Engineer: The target is an amidase from Bradyrhizobium, or possibly one domain of it: MTMGLKRKRFKQKDSLETRLTQFARDMRRRADQKPPGDQRDAFLKRAYNADQAIDLERQLREHR

The starting binder is a nanobody: QWQLVESGGGLVQAGGSLRLSCTASGFTSPPYQMGWYRQTAGNEREWVAFILIDGYSFYADSVKGRFTISRDNAKNTVYLQMNSLKPEDTAVYYCAARQSVDGNLSYYWGQGTPVTVSS

Predicted starting complex, target first:
């Protein structure tokens, strides 16, 4: 029984990748509600920063 | 030489506080993304707190409201303020960061700083 639990690679319930993905989606939704300009660009930049953080988190999981 | 240098770990009583620091040395600009992870014996590392270059921060549910991540880009340093510590917070805490080195994006781990919270 215990061997099966260890082989499931217990995941932290509170996934950082999920949180960052939801954040990026929300920022893009807010950008879509803005005309072209500084406010729209700021939301898109926040979304891009979150995308980069997702890539980092994946690499850190792979190289632990 | 590029490295992350962690400090601030130690032994503290439950209910106490510690402030961890992670300084990126050898870089000419702030790391793009930084985070804190922790690991207890027999378990995989889990994320604790994460901060984007623009200051937006994220916390694991287990530490939300007790821990605060912040960064000082002028010092290339990220902090983790840990309040209301519990024995369950006992772990080795690792800093991680993403940075451009010689035109390549790379990730870096610190060596870890042990934190022990006694009951």
């Amino acid at each position: 029984m215990t061997m099966g639990l260890k082989r499931k690679r217990f995941k932290q319930k509170d996934s950082l990748e999920t949180r960052l993905t939801q954040f990026a989606r929300d920022m893009r939704r807010r950008a879509d509600q803005k005309p072209p300009g500084d406010q729209r660009d700021a939301f898109l930049k926040r979304a891009y920063n979150a995308d980069q953080a997702i890539d980092l988190e994946r690499q850190l999981r792979e190289h632990r | 030489q590029w490295q992350l240098v962690e400090s601030g770990g130690g032994l503290v009583q439950a209910g106490g506080s510690l402030r961890l620091s992670c300084t990126a040395s050898g870089f000419t600009s702030p790391p793009y993304q930084m985070g804190w992870y922790r690991q207890t014996a027999g378990n995989e590392r889990e994320w604790v707190a994460f901060i984007l270059i623009d200051g937006y921060s994220f916390y694991a549910d287990s530490v939300k409201g007790r821990f605060t991540i912040s960064r000082d880009n002028a010092k290339n340093t990220v902090y983790l303020q840990m309040n209301s510590l519990k024995p369950e917070d006992t772990a080795v805490y690792y800093c991680a960061a993403r940075q451009s080195v010689d035109g390549n994006l790379s990730y870096y781990w610190g060596q870890g700083t042990p934190v022990t919270v006694s009951s």

How does it sit?

Analyst: The structures and effects described here are predictions from a structural model, plausible but not measured. Numbering runs sequentially along each chain, without an antibody scheme.

The nanobody covers two helical stretches. Its CDR2 residues F50, Y56 and F58 meet a hydrophobic surface formed by target L16, L20, F23, A53 and L56. In CDR3, R98 forms a salt bridge with target D55, while Y107 lies along the helix from L56 to H63. The framework contributes too: Y37 and W109 touch target L60, and W47 rests against the target loop around Q12 and D14.

Engineer: What does I53T do in CDR2?

Analyst: It is predicted to diminish binding. I53 only grazes target N49, and the smaller, polar threonine leaves no reliable pose, so contacts cannot explain the loss. The starting design stays.

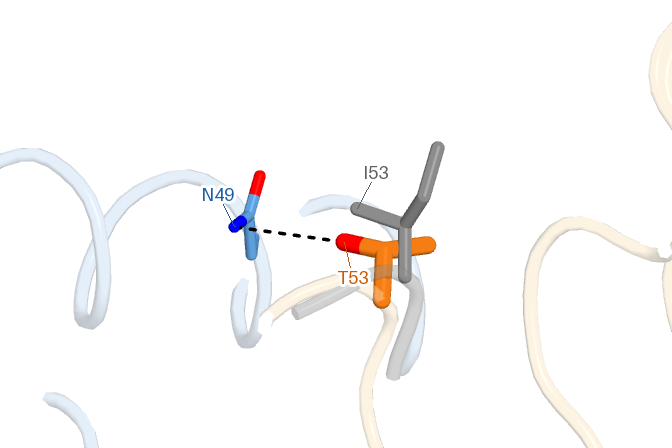
I53T near target N49, with the old side chain gray, the new one orange and the target residue blue. Only one of the repeated predictions is pictured each time, with dashes for its possible hydrogen bonds; some don't hold up in repeat predictions, and the text doesn't count them.

Engineer: And Y107P, in CDR3?

Analyst: This mutant is predicted to bind more tightly and becomes the best design so far. Proline gives up tyrosine's hydrogen bond to target H63 but still touches L56, Q59 and L60. Binder R98 gains a hydrogen bond to target Q59, and binder V101 reaches Q52. Proline's restricted backbone may hold the loop in a useful shape.

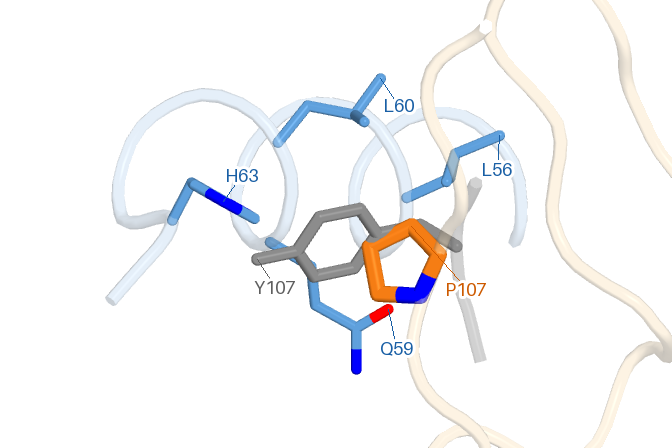
Y107P beside target L56, Q59, L60 and H63.

Engineer: What about P107W at the same position?

Analyst: Predicted binding is weaker, so proline stays. Tryptophan meets target A53 and L56, leaving Q59 and L60, and the pose shifts. Binder A96 loses target L60, and R98 loses its packing against L56. The large ring probably fits only by displacing its neighbors.

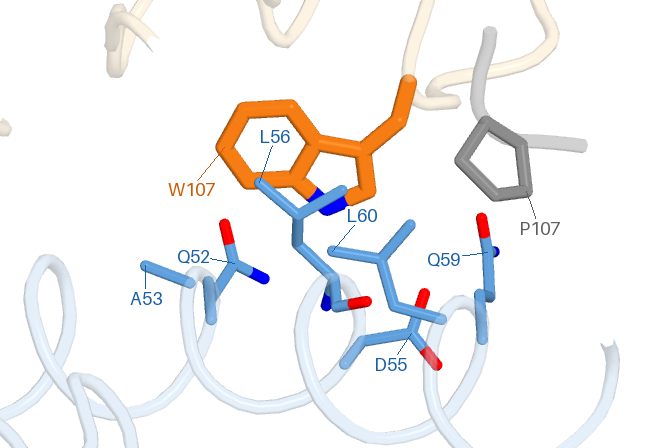
P107W with target Q52, A53, D55, L56, Q59 and L60.

Engineer: How does M34A in CDR1 fare?

Analyst: Predicted binding is about the same, and the edit is not kept. Neither side chain has a steady target contact. Elsewhere, binder D54 trades its hydrogen bond to target N49 for a salt bridge with R46, among changes that bring no net gain.

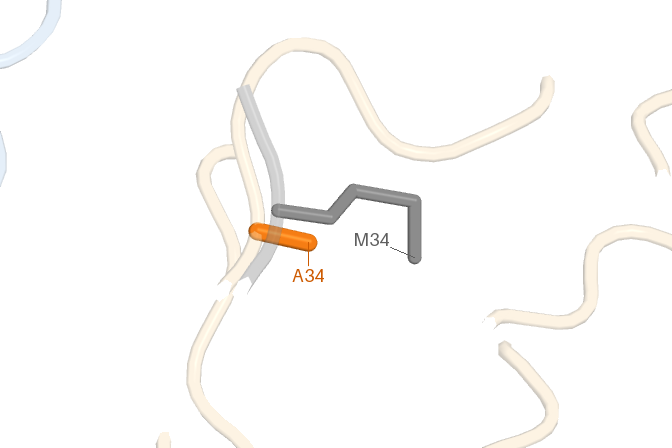
M34A, with no target residue close enough to draw.

Engineer: Suppose T28G and Q33P in CDR1 come with S106G in CDR3?

Analyst: The mutant is about as likely to bind, by the model, and is set aside. P33 loses glutamine's hydrogen bond to the target N49 backbone but rests against Q52 and A53. Position 28 stays out of contact, and G106 merely brushes target Q59. Binder L52 gains target F23 while R98 loses its bond to Q59, so gains and losses may cancel.

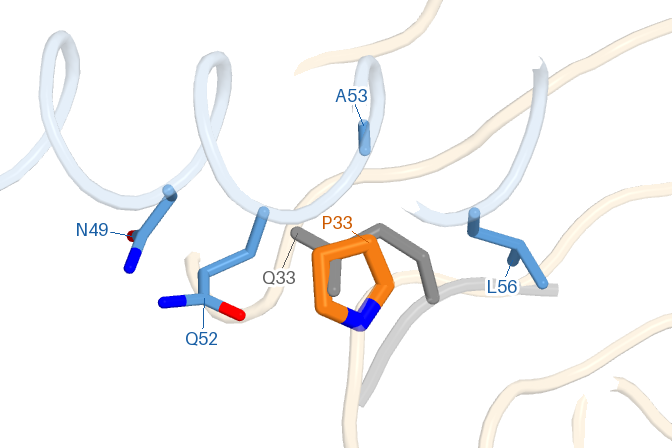
Q33P beside target N49, Q52, A53 and L56.

Engineer: What about Q33V with the CDR3 edits V101D and P107W?

Analyst: Together they are predicted to diminish binding and are dropped. V33 lacks the hydrogen bond to target N49, and D101 loses valine's contact with Q52. W107 again leaves target L60, as does binder A96. That resembles P107W alone, though the other edits may contribute.

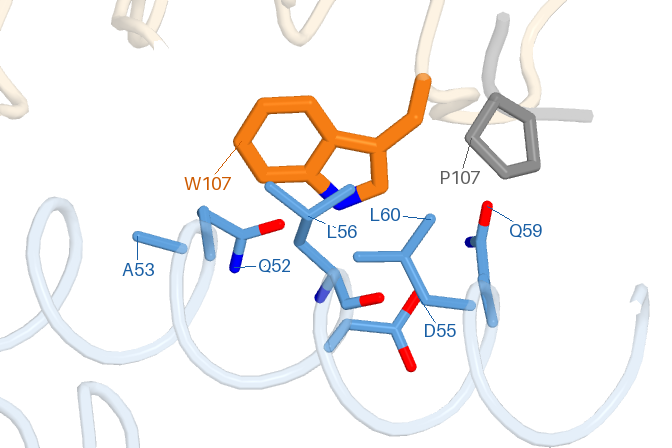
P107W among target Q52, A53, D55, L56, Q59 and L60.

Engineer: And F58M in CDR2?

Analyst: It is predicted to bind far more weakly, so F58 stays. Phenylalanine lies against target L20 and F23, whereas the mutant has no dependable pose. Methionine is also hydrophobic, which suggests that this patch needs the flat, rigid shape of a ring.

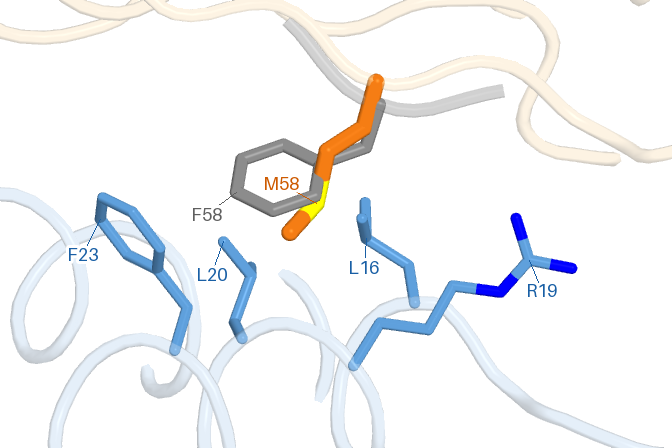
F58M facing target L16, R19, L20 and F23.

Engineer: How about Y32T in CDR1 with F50Y in CDR2?

Analyst: This mutant is less likely to bind, by the model, and is not kept. T32 loses tyrosine's hydrogen bond to target N49 and its packing against N49 and Q52. Y50 retains target L16, A53 and L56 but brings a hydroxyl into nonpolar surroundings. Either edit could be responsible.

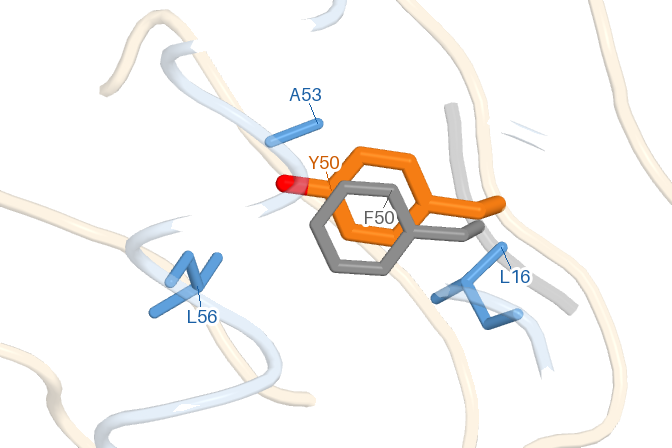
F50Y against target L16, A53 and L56.

Engineer: What happens with Q33L, I53H and R98T, one in each CDR?

Analyst: Predicted binding is weaker, and none carries forward. T98 touches target L56 and L60 but loses arginine's salt bridge to D55 and hydrogen bond to Q59. L33 moves to target E57, H53 meets N49, and binder F50 comes away from A53 and L56. Losing arginine's polar links is a plausible cause, though it is not isolated here.

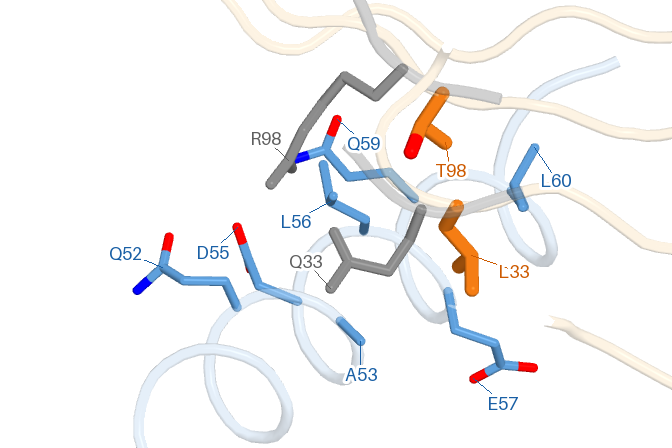
R98T and Q33L with target Q52, A53, D55, L56, E57, Q59 and L60.

Engineer: And T28G, Q33P and I53T together?

Analyst: They are predicted to boost binding, and all join P107 in the best design so far. P33 sits against target N49, Q52 and A53, while T53 hydrogen bonds to N49 through both backbone and side chain. G28 makes no steady contact. Binder Y37 gains a hydrogen bond to target E57, and D54 switches from target N49 to R46.

I53T was unfavorable alone, and the other two were neutral alongside S106G, so the benefit seems to depend on the combination. Perhaps an altered CDR1 lets threonine reach its partner.

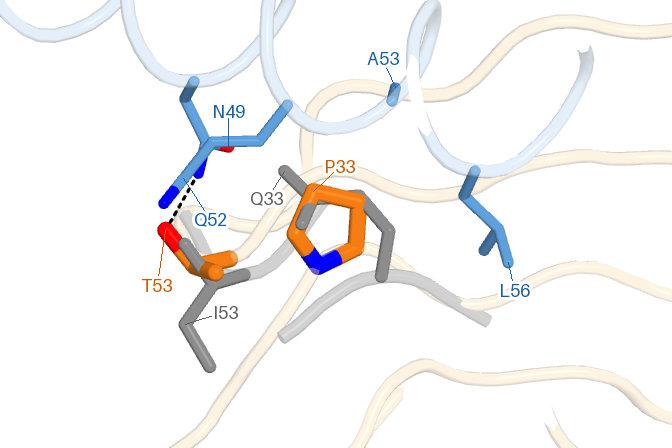
Q33P and I53T beside target N49, Q52, A53 and L56.

Engineer: What does D102A do in CDR3?

Analyst: It leaves predicted binding essentially unchanged and is not adopted. Neither aspartate nor alanine steadily touches the target, so this charge appears to matter little.

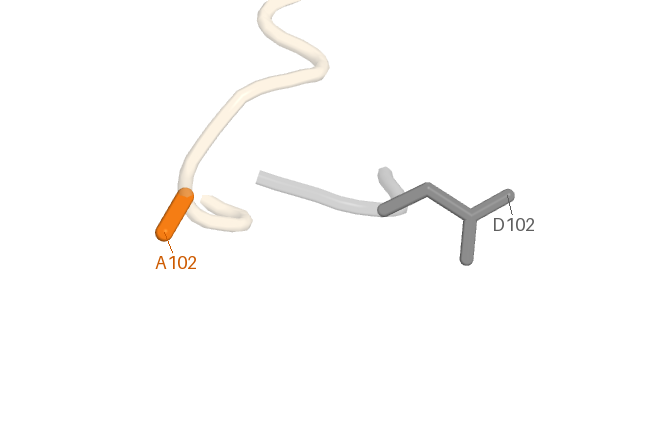
D102A, with the old binder laid onto the new pose and no target residue near enough to draw.

Engineer: And D54N with F58S, both in CDR2?

Analyst: The mutant is far less likely to bind, by the model, and is discarded. It cannot be placed reliably. Asparagine removes the charge that paired with target R46, and serine removes the ring that covered R19, L20 and F23. Given F58M, losing the ring may be enough, and the cost of D54N remains unknown.

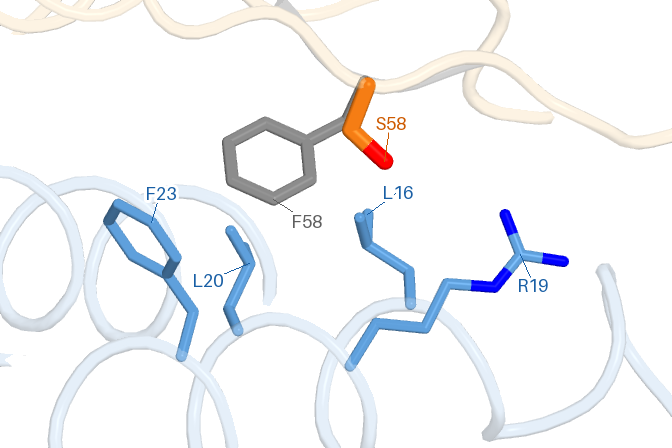
F58S facing target L16, R19, L20 and F23.

Engineer: How does R98K fare?

Analyst: It is predicted to bind more weakly, so arginine stays. Lysine preserves the salt bridge to target D55 and the contact with L56, but lacks the hydrogen bond to Q59. Charge alone seems insufficient: arginine's broad, branched tip can serve both polar partners.

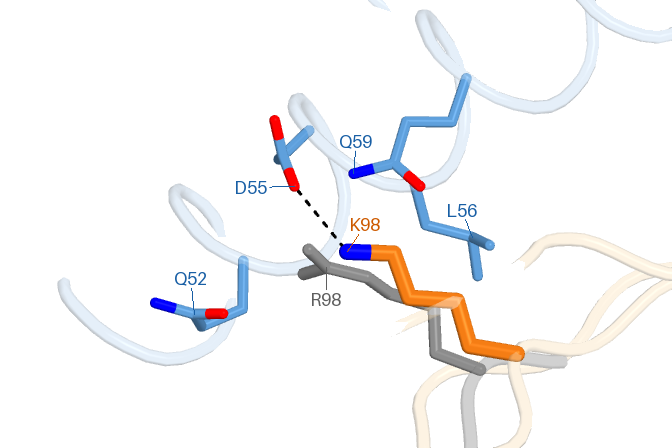
R98K with target Q52, D55, L56 and Q59.

Engineer: What about Y59D in CDR2?

Analyst: Predicted binding holds about level, and Y59 is retained. This position hydrogen bonds to target R19 through its backbone, which aspartate also does, probably explaining the tolerance. Binder D61 loses its salt bridge to R19, while P107 gains target H63.

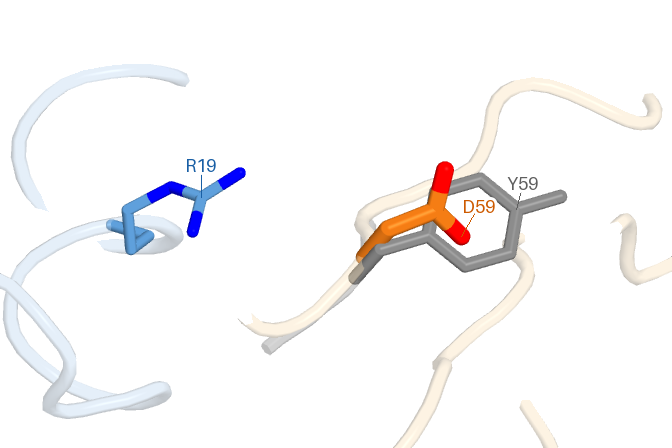
Y59D next to target R19.

Engineer: Suppose CDR3 takes A96K, R98T and P107S?

Analyst: Predicted binding is much weaker, and the edits are dropped. K96 forms a salt bridge with target E57 but gives up L60. T98 loses target D55 and Q59, and S107 only skims L56 where proline covered Q59 and L60. The new charge pair apparently cannot repay these combined losses.

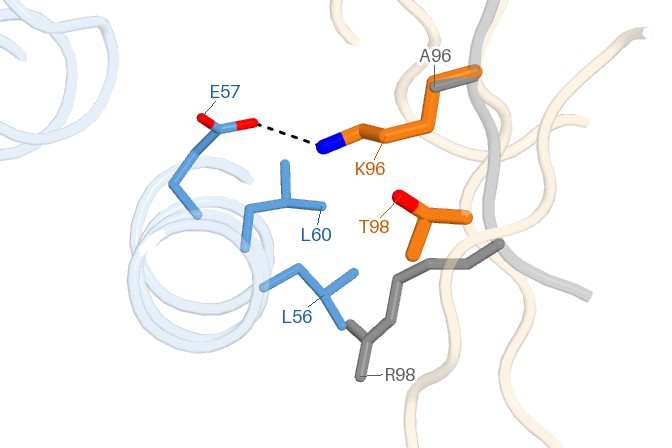
R98T and A96K near target L56, E57 and L60, with the old binder laid onto the new pose.

Engineer: And P33L with R98A?

Analyst: The pair is predicted to diminish binding greatly, so neither is kept. Alanine touches target L56 and L60 but cannot replace arginine's links to D55 and Q59. L33 shifts toward target E57, and binder F50 loses A53 and L56. The earlier mutant with L33 and a short residue at 98 lost those same F50 contacts, suggesting a shared disturbance.

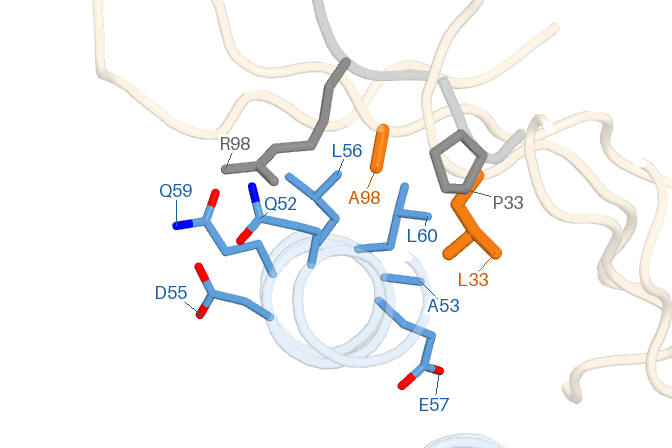
R98A and P33L with target Q52, A53, D55, L56, E57, Q59 and L60.

Engineer: What do Y32E and M34A do together in CDR1?

Analyst: This mutant is predicted to bind more tightly and becomes the best design so far. Y32 by now only brushes target Q52, and neither new residue has a steady contact. Binder W47 gains packing and a backbone hydrogen bond with target Q12, while T53 loses its hydrogen bonds to N49 and P33 loses Q52. These contacts do not clearly explain the gain. M34A was neutral in an earlier background, which does not establish that Y32E acts alone.

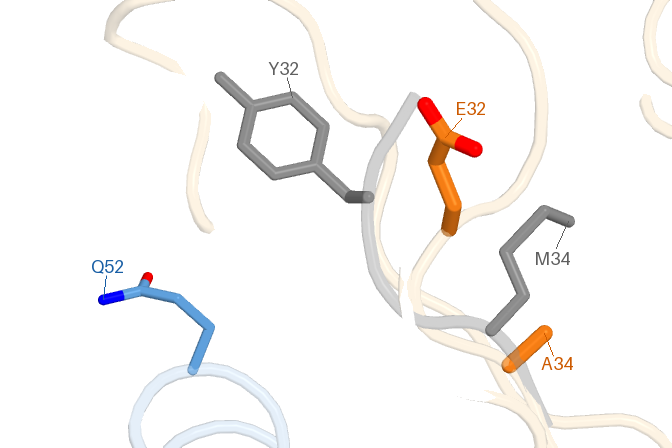
Y32E and M34A near target Q52.

Engineer: Which design is best overall?

Analyst: The one carrying T28G, Y32E, Q33P, M34A, I53T and Y107P: QWQLVESGGGLVQAGGSLRLSCTASGFGSPPEPAGWYRQTAGNEREWVAFILTDGYSFYADSVKGRFTISRDNAKNTVYLQMNSLKPEDTAVYYCAARQSVDGNLSPYWGQGTPVTVSS

It is predicted to bind far more tightly than the start, with moderate confidence in the modelled interface.

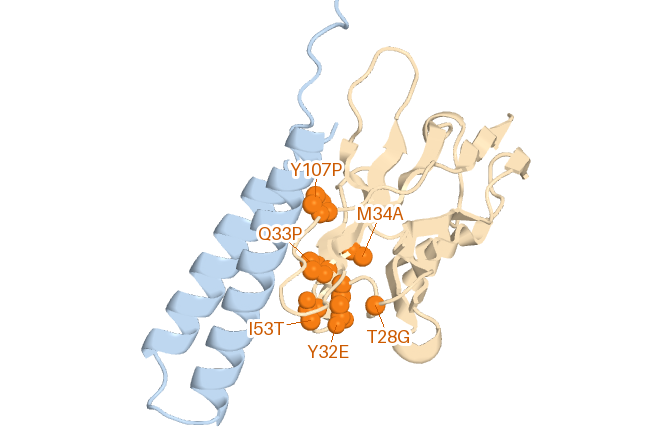
The whole final complex, with the target pale blue, the binder pale orange and side chains that differ from the start as orange spheres.

Engineer: What does this target want from a binder?

Analyst: The predictions favor hydrophobic cover for its helices. Binder F58 supplies a ring against target L20 and F23, F50 spans L16, A53 and L56, and W47 holds the neighboring loop. Binder Y37, A96, P107 and W109 gather around target L60. Among polar contacts, the best supported is arginine at 98, beside target D55 and bonded to Q59. Binder D54 pairs with target R46, though its value is not tested alone.

Proline is favored at 107, and P33 with T53 is favored as part of a combination. Positions 59 and 102 tolerate the edits tried. The predictions argue against removing the ring at 58, putting tryptophan at 107, or replacing R98, even with lysine.